# Reading an antibody interface against a bacterial carrier domain

The target is a carrier domain-containing protein from Pseudomonadota.

Target sequence: MQLNFENLRPQIAKALDIDPADLEPTTILSGNEKWDSFAVLSVVALVTEHTGKQLTLPDVAKLGAVSDLVGLVQKLKGN

The starting binder is an antibody Fv: VH: EVQLVQSGAEVKKPGSSVKVSCKASGYTFTSQLMHWVRQAPGQGLEWIGYIRPRNGNTKYAQKFQGRVTLTSDKSTSTAYMELSSLRSEDTAVYYCARLDPKTLGLDVWGQGTTVTVSS VL: DIQMTQSPSSLSASVGDRVTITCRASEHGDYYLSWYQQKPGKVPKLLIYNTDSLEEGVPSRFSGSGSGTDFTLTISSLQPEDVATYYCQHTLNLILTFGQGTRLEIK

In silico complex, binder last:
């Protein structure tokens, strides 16, 4: 479906300022030195764009890896 | 203690440039966006732009595109705003403020730098 | 471009009054709306983030609410130290836009 890792890869890689080809589902978000407030802001904006729903800040705090973000987008869209 | 300390007041002539510094302490400088906001006398807050200290990427309000340059120096934890081709309507207090990843709000502000543009 | 309209532009109220300030955005934002308080001669201070969350140290008489494009800041019982200008702030495409401000005075 359109809301999978591969479709989200370009936006997530841009948020982390890494080559999209280097992004993996296991890439760390929280705890990564590249998880700055721009990355957090970009991820929040990404979720709003794809789901129409704004993330809660506790939800953002729970994002450990890219797969958690992809799963959250899918969950919010399918609600 | 998190602090943003700005350079001192400036008096400038029309057509010149000004560069304001904002030195950060008490947090990891590269972890947070630095925003610049100004306030003309008796007026509201006006966003100028941000810089991403980790990589130097910037975004500017359209009104300032072409006249503003935001930079930063990781080694000194200092952000800079340079505004060129100054006009009298650029007279304002200029603030730096960081974007907190936990609140996504501008939680810490510098003390402000007054820039006066007069002939 | 986002247009942010605060209402009212200014108001005068008595100590103990319930005060309501509204902010309307022309479009949905990327994320949550914030409110700032600026007391005379002072720098702005983050008051509310995430639409309804109080920043540390903010008195509980302040509250925020709203969704989508319509947001409200409420002071349940106005105090003398609440004299300030209040600004809402919205983000779209990583561009910040402040409301024009609401100047609050004591009668």
């Amino acid at each position: 479906m359109q809301l999978n890792f591969e479709n989200l890869r370009p936006q997530i890689a841009k948020a982390l300022d890494i080559d999209p080809a280097d992004l993996e589902p296991t890439t760390i978000l929280s705890g990564n030195e590249k998880w700055d407030s721009f990355a957090v802001l970009s991820v929040v904006a990404l979720v709003t764009e794809h789901t129409g729903k704004q993330l809660t800040l506790p939800d953002v705090a729970k994002l450990g890896a890219v797969s958690d973000l992809v799963g959250l987008v899918q969950k919010l869209k399918g609600n | 203690e998190v602090q943003l300390v700005q350079s001192g007041a400036e008096v400038k002539k029309p057509g010149s440039s000004v560069k304001v510094s904002c030195k950060a302490s008490g947090y990891t400088f590269t972890s947070q966006l630095m925003h610049w906001v100004r306030q003309a006398p008796g007026q509201g807050l006006e966003w100028i732009g941000y810089i991403r200290p980790r990589n130097g990427n910037t975004k500017y309000a359209q009104k300032f595109q072409g006249r503003v340059t935001l930079t930063s120096d990781k080694s000194t934890s200092t952000a800079y705003m340079e505004l060129s081709s100054l006009r009298s309507e650029d007279t304002a207090v200029y603030y730096c403020a960081r974007l907190d990843p936990k609140t996504l709000g501008l939680d810490v502000w510098g003390q402000g730098t007054t820039v006066t543009v007069s002939s | 471009d986002i247009q942010m309209t605060q209402s009212p532009s200014s108001l005068s109220a008595s100590v103990g009054d319930r005060v309501t300030i509204t902010c309307r955005a022309s479009e949905h934002g990327d994320y949550y709306l914030s409110w700032y308080q600026q007391k005379p001669g002072k720098v702005p201070k983050l008051l509310i983030y995430n639409t309804d969350s109080l920043e540390e140290g903010v008195p509980s008489r302040f509250s925020g609410s709203g969704s989508g494009t319509d947001f409200t800041l409420t002071i349940s019982s106005l105090q003398p130290e609440d004299v300030a200008t209040y600004y809402c702030q919205h983000t779209l495409n990583l561009i910040l836009t402040f409301g024009q401000g609401t100047r609050l005075e004591i009668k």

The site centres on a largely hydrophobic target helix bearing S37, F38, V40 and L41. It is flanked by charged D17, K34 and D36, and by Q54 and L57. Numbering is sequential along each chain, following no antibody scheme. All structures and effects on binding here are computed estimates, not measurements.

## 1. Heavy-chain Y50V, L99T and K102P

Q: Heavy-chain Y50 rests against target F38, L99 hydrogen-bonds through its backbone to target S37, and K102 grazes target L57. Is a variant with Y50V, L99T and K102P a downgrade from the start?

A: Yes, a large predicted downgrade, so the start remains the running best. No reliable binding arrangement emerges. Losing the ring beside F38 may matter, but the replacements cannot be judged separately.

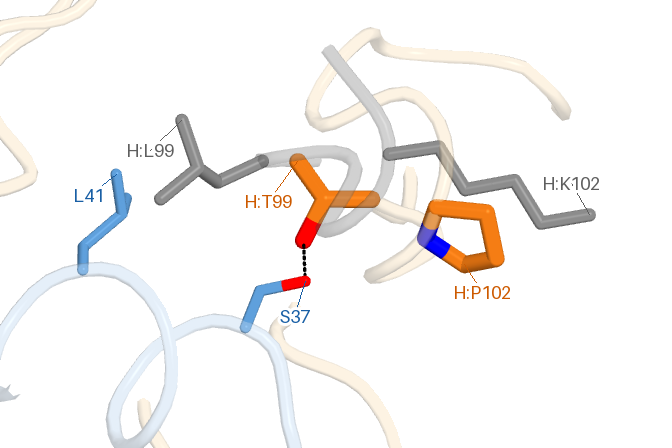
Heavy-chain L99T and K102P near target S37 and L41, with old side chains gray, new ones orange and target residues blue. Here and below, any dashes link polar atoms that lie close in one sampled model; the text goes by what most predictions agree on, which may be fewer bonds.

## 2. Heavy-chain L33F

Q: Heavy-chain L33 touches target F38, and its backbone hydrogen-bonds to target S37. What is the call on L33F: keep, cut or indifferent?

A: Cut; predicted binding worsens sharply. The antibody has no dependable placement, suggesting that a rigid ring is too bulky this close to the helix.

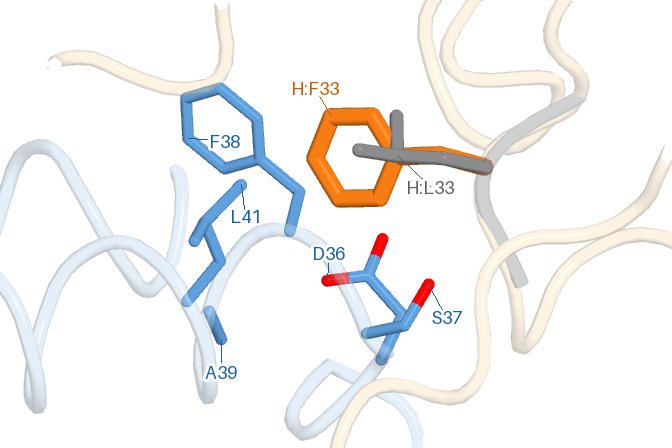
Heavy-chain L33F, laid onto the earlier design's pose, near target S37, F38 and L41.

## 3. Light-chain T91Y

Q: Light-chain T91 only brushes target L41. Does T91Y strengthen, weaken or preserve binding?

A: It roughly preserves predicted binding and is not carried forward. Tyrosine meets L41 more fully, while contact with target V44 passes from light-chain Y31 to Y32. Closer contact need not bring a benefit.

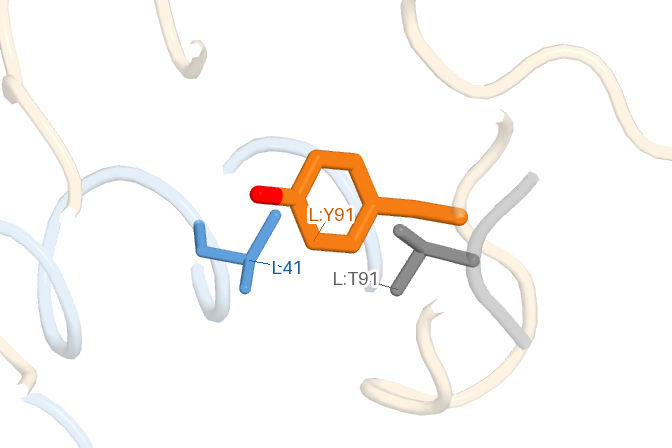
Light-chain T91Y beside target L41.

## 4. Heavy-chain Q32S and N57E

Q: Heavy-chain Q32 skims target D36 and S37, while heavy-chain N57 has no steady partner. Do Q32S and N57E bring a gain in affinity?

A: Yes, predicted affinity improves, and this variant becomes the running best. S32 remains a marginal contact, E57 reaches target F38, and heavy-chain R54 loses its salt bridge to target D17. The longer glutamate may help cover F38, though either replacement could be responsible.

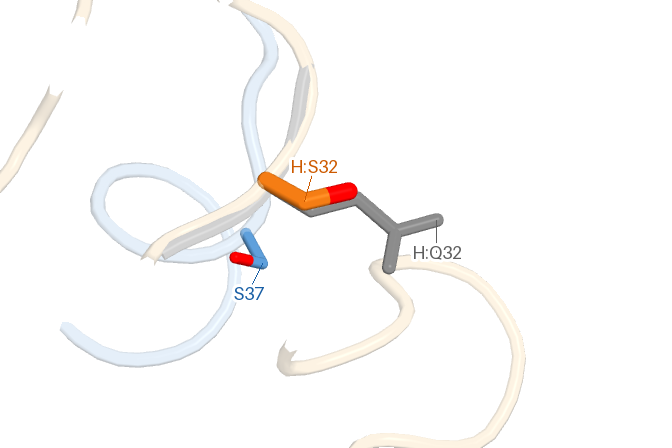
Heavy-chain Q32S beside target S37.

## 5. Heavy-chain L33Q and R52Y, light-chain G29N

Q: Heavy-chain L33 contacts target S37 and F38. Heavy-chain R52 also touches F38, forms a salt bridge with target D36 and hydrogen-bonds to the backbone of target A15. The light-chain G29 backbone bonds to target Q54. If I introduce L33Q, R52Y and G29N, does binding go down?

A: Yes, predicted binding drops steeply, and the variant is dropped. Its placement is uncertain. Tyrosine cannot supply arginine's charge, and glutamine puts a polar group beside F38; either could contribute.

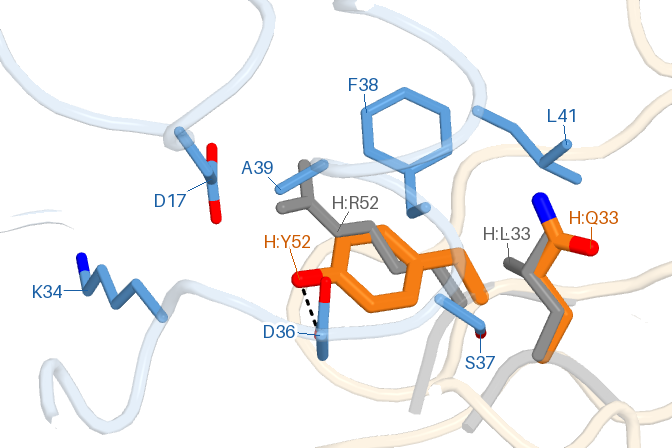
Heavy-chain R52Y and L33Q near target D36, S37 and F38.

## 6. Heavy-chain R54K, light-chain G29R and D30T

Q: Heavy-chain R54 lies against target K34 and bonds to the backbone of target E33. Light-chain G29 bonds to target Q54, and light-chain D30 touches target A45. How do R54K, G29R and D30T affect the favourability of binding?

A: It goes down in the prediction, so the running best stands. K54 bonds to the K34 backbone, T30 meets target T48 and Q54, and R29 has no steady contact. Losing glycine's backbone bond is one possible cause.

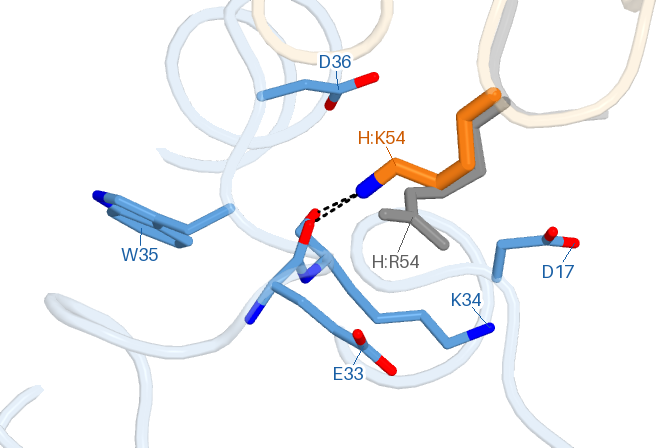
Heavy-chain R54K near target D17, E33 and K34.

## 7. Heavy-chain L99Y, light-chain Y31S

Q: Heavy-chain L99 nestles against target S37 and L41, and light-chain Y31 grazes target Q54. Should L99Y with Y31S count as a downgrade?

A: Yes, a large predicted one, and neither is retained. Y99 keeps the backbone bond to S37 and the L41 contact, S31 bonds to Q54, and heavy-chain R54 regains its salt bridge to target D17. These contacts do not explain the decline.

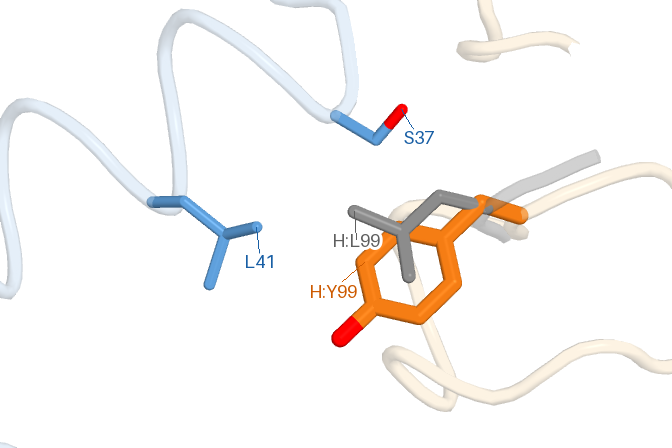
Heavy-chain L99Y beside target S37 and L41.

## 8. Heavy-chain L33F

Q: Heavy-chain L33 still contacts target S37 and F38, but its neighbour is now the smaller S32. In this setting, is L33F one to keep, cut or shrug at?

A: Cut; predicted binding is again far worse. No trustworthy complex forms, so shrinking the neighbour apparently makes no room for the ring.

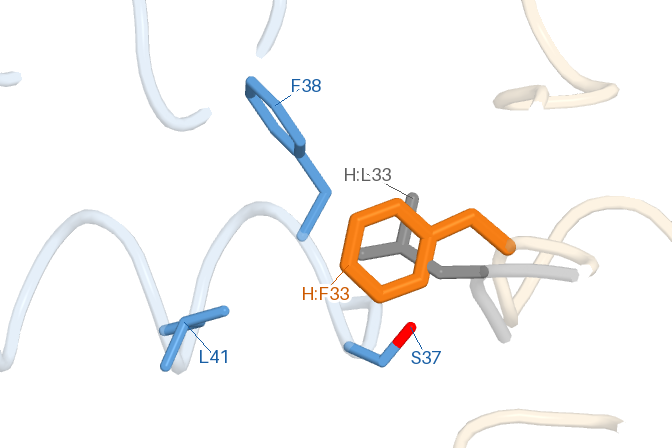
Heavy-chain L33F near target S37, F38 and L41.

## 9. Light-chain L94V

Q: Light-chain L94 leans on target F38 and L41. Is L94V likely to strengthen, weaken or preserve binding?

A: It preserves it, by this computed estimate, and the running best keeps leucine. Valine reaches both residues, although light-chain D30 loses touch with target A45. A shorter hydrophobic side chain seems sufficient.

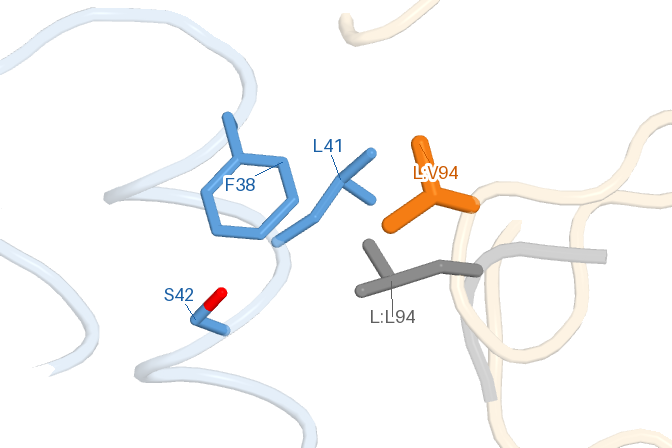
Light-chain L94V near target F38, L41 and S42.

## 10. Heavy-chain P101K, light-chain N50D and T91I

Q: Heavy-chain P101 sits against target S37, light-chain N50 meets target L57, and light-chain T91 brushes target L41. Do P101K, N50D and T91I raise affinity?

A: Yes, modelled affinity improves, and all three enter the running best. K101 hydrogen-bonds to the backbone of target W35 and contacts target D36 and S37. D50 stays on L57, I91 settles against L41, and heavy-chain L99 eases off S37. Lysine plausibly suits backbone oxygens near an acidic residue, but its share of the gain is unknown.

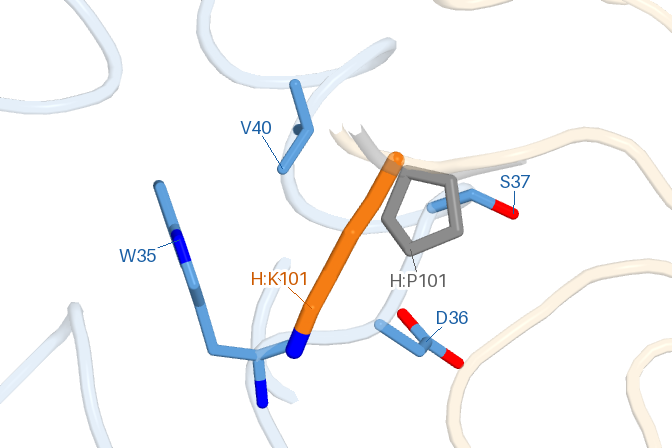
Heavy-chain P101K near target W35, D36, S37 and V40.

## 11. Heavy-chain R54N and K101R

Q: Heavy-chain R54 lies against the similarly charged target K34, and heavy-chain K101 bonds to the backbone of target W35. If I introduce R54N and K101R, does binding fall?

A: No, predicted binding holds steady, and the running best is unchanged. N54 hydrogen-bonds to target D36, while R101 keeps the W35 bond and extends to target V40. Either long, positive side chain seems acceptable at 101, though the two replacements could offset each other.

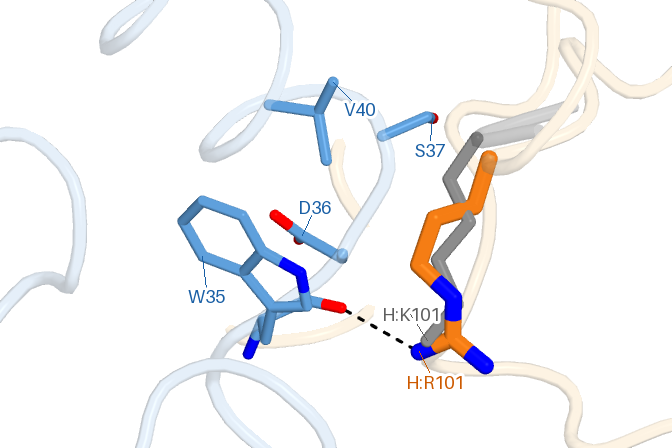
Heavy-chain K101R near target W35, D36, S37 and V40.

## 12. Heavy-chain L33F, R54K and K101P

Q: Heavy-chain L33 contacts target S37 and F38, R54 touches target K34, and K101 bonds to target W35. What do L33F, R54K and K101P do to the favourability of binding?

A: It falls greatly in the prediction, and the variant is set aside. No convincing arrangement appears. Proline cannot donate lysine's hydrogen bond, but L33F alone has a similar effect and may be explanation enough.

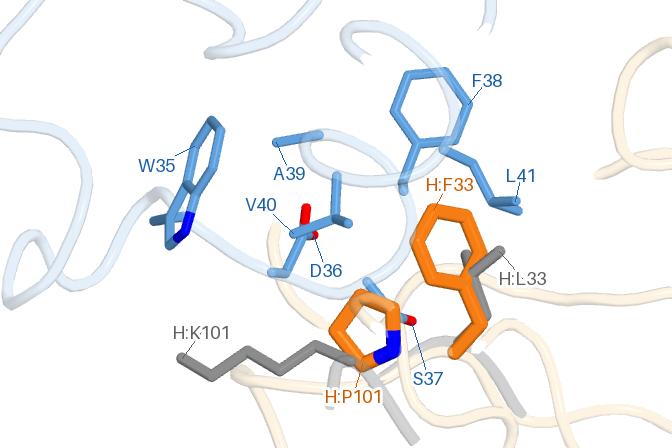
Heavy-chain K101P and L33F, laid onto the earlier design's pose, near target W35, S37 and F38.

## 13. Heavy-chain S32P and L104T, light-chain Y31R

Q: Heavy-chain S32 skims target D36 and S37, heavy-chain L104 spans target V40, L41 and L57, and light-chain Y31 touches L41. Are S32P, L104T and Y31R a downgrade?

A: Yes, a severe predicted downgrade, and none is kept. T104 retains only L57, R31 bonds through its backbone to target Q54, and P32 grazes S37. The antibody shifts, losing contacts that include the heavy-chain L33 bond to S37. Uncovering the hydrophobic patch or constraining the loop with proline could be to blame.

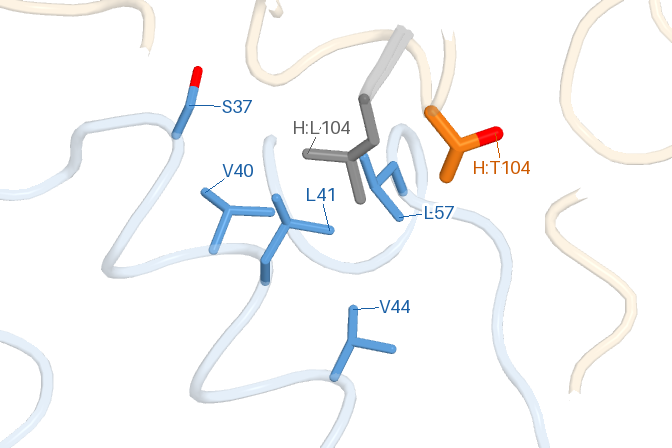
Heavy-chain L104T near target V40, L41 and L57.

## 14. Heavy-chain S32E and L99E

Q: Heavy-chain S32 lightly touches target D36 and S37. Heavy-chain L99 contacts target L41 and bonds through its backbone to S37. What is the call on S32E with L99E?

A: Cut; predicted binding worsens. E32 stays peripheral, and E99 hydrogen-bonds to S37 but leaves L41. The backbone bonds from heavy-chain S31 and L33 to S37 vanish. Added negative charge near D36 may unsettle this network.

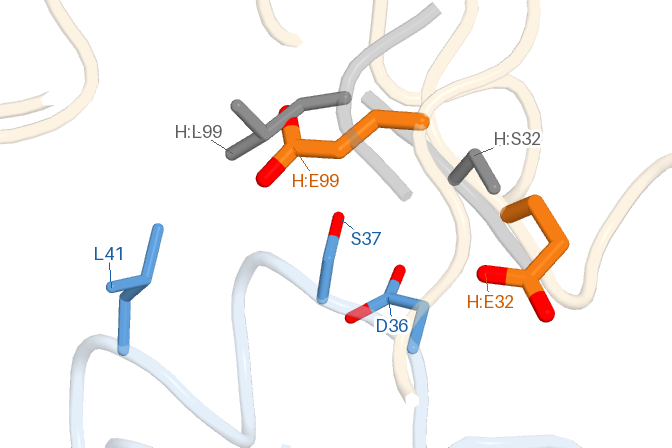
Heavy-chain L99E and S32E near target D36, S37 and L41.

## 15. Light-chain Y32G

Q: Light-chain Y32 rests against target Q54. Does Y32G strengthen, weaken or preserve binding?

A: It strengthens predicted binding and joins the running best. Glycine hardly reaches Q54. Heavy-chain K101 trades contact with target D36 for V40, light-chain D30 gains a backbone bond to target T48, and light-chain D50 leaves target L57. Removing the ring may let the surrounding loops seat more comfortably.

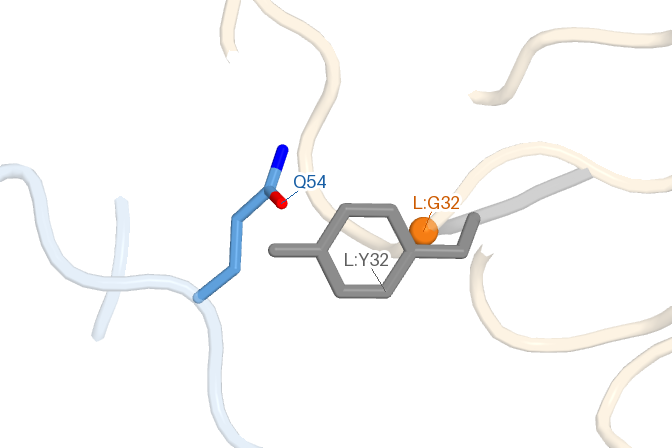
Light-chain Y32G beside target Q54.

## The resulting design

The overall best carries heavy-chain Q32S, N57E and P101K with light-chain Y32G, N50D and T91I. It is predicted to bind far better than the start, with a confidently modelled interface.

Final sequence: VH: EVQLVQSGAEVKKPGSSVKVSCKASGYTFTSSLMHWVRQAPGQGLEWIGYIRPRNGETKYAQKFQGRVTLTSDKSTSTAYMELSSLRSEDTAVYYCARLDKKTLGLDVWGQGTTVTVSS VL: DIQMTQSPSSLSASVGDRVTITCRASEHGDYGLSWYQQKPGKVPKLLIYDTDSLEEGVPSRFSGSGSGTDFTLTISSLQPEDVATYYCQHILNLILTFGQGTRLEIK

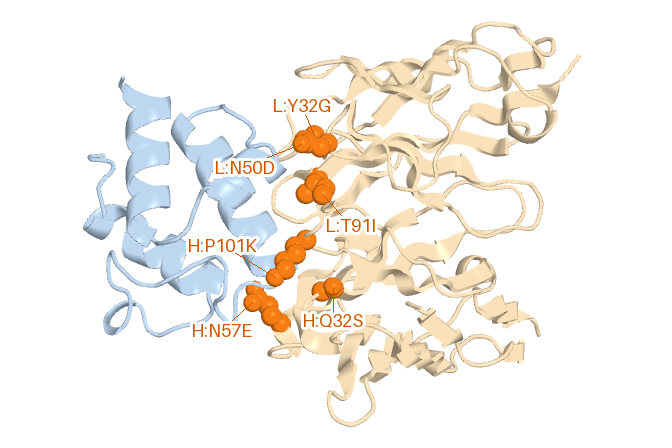
The whole final complex, with the target pale blue, the binder pale orange and side chains that differ from the start as orange spheres.

## What this target wants

The predictions favour backbone hydrogen bonds from heavy-chain S31, L33 and L99 to target S37, with heavy-chain L33, Y50, R52 and E57 surrounding target F38. They also favour hydrophobic cover: heavy-chain L104 across target V40, L41 and L57, light-chain I91 on L41, and leucine or valine at light-chain 94.

At the polar edge, the favoured design pairs heavy-chain R52 with target D36, heavy-chain R54 and N55 with target D17, and a long, positive side chain at heavy-chain 101 with the target W35 backbone. On the light chain, the G29 and D30 backbones hold target Q54 and T48, and glycine is preferred to tyrosine at 32.

The clearest thing to avoid is phenylalanine at heavy-chain 33. Variants that replace heavy-chain Y50, R52, L99 or L104, or light-chain G29, are also predicted to bind worse, although each carries other replacements that may share the blame.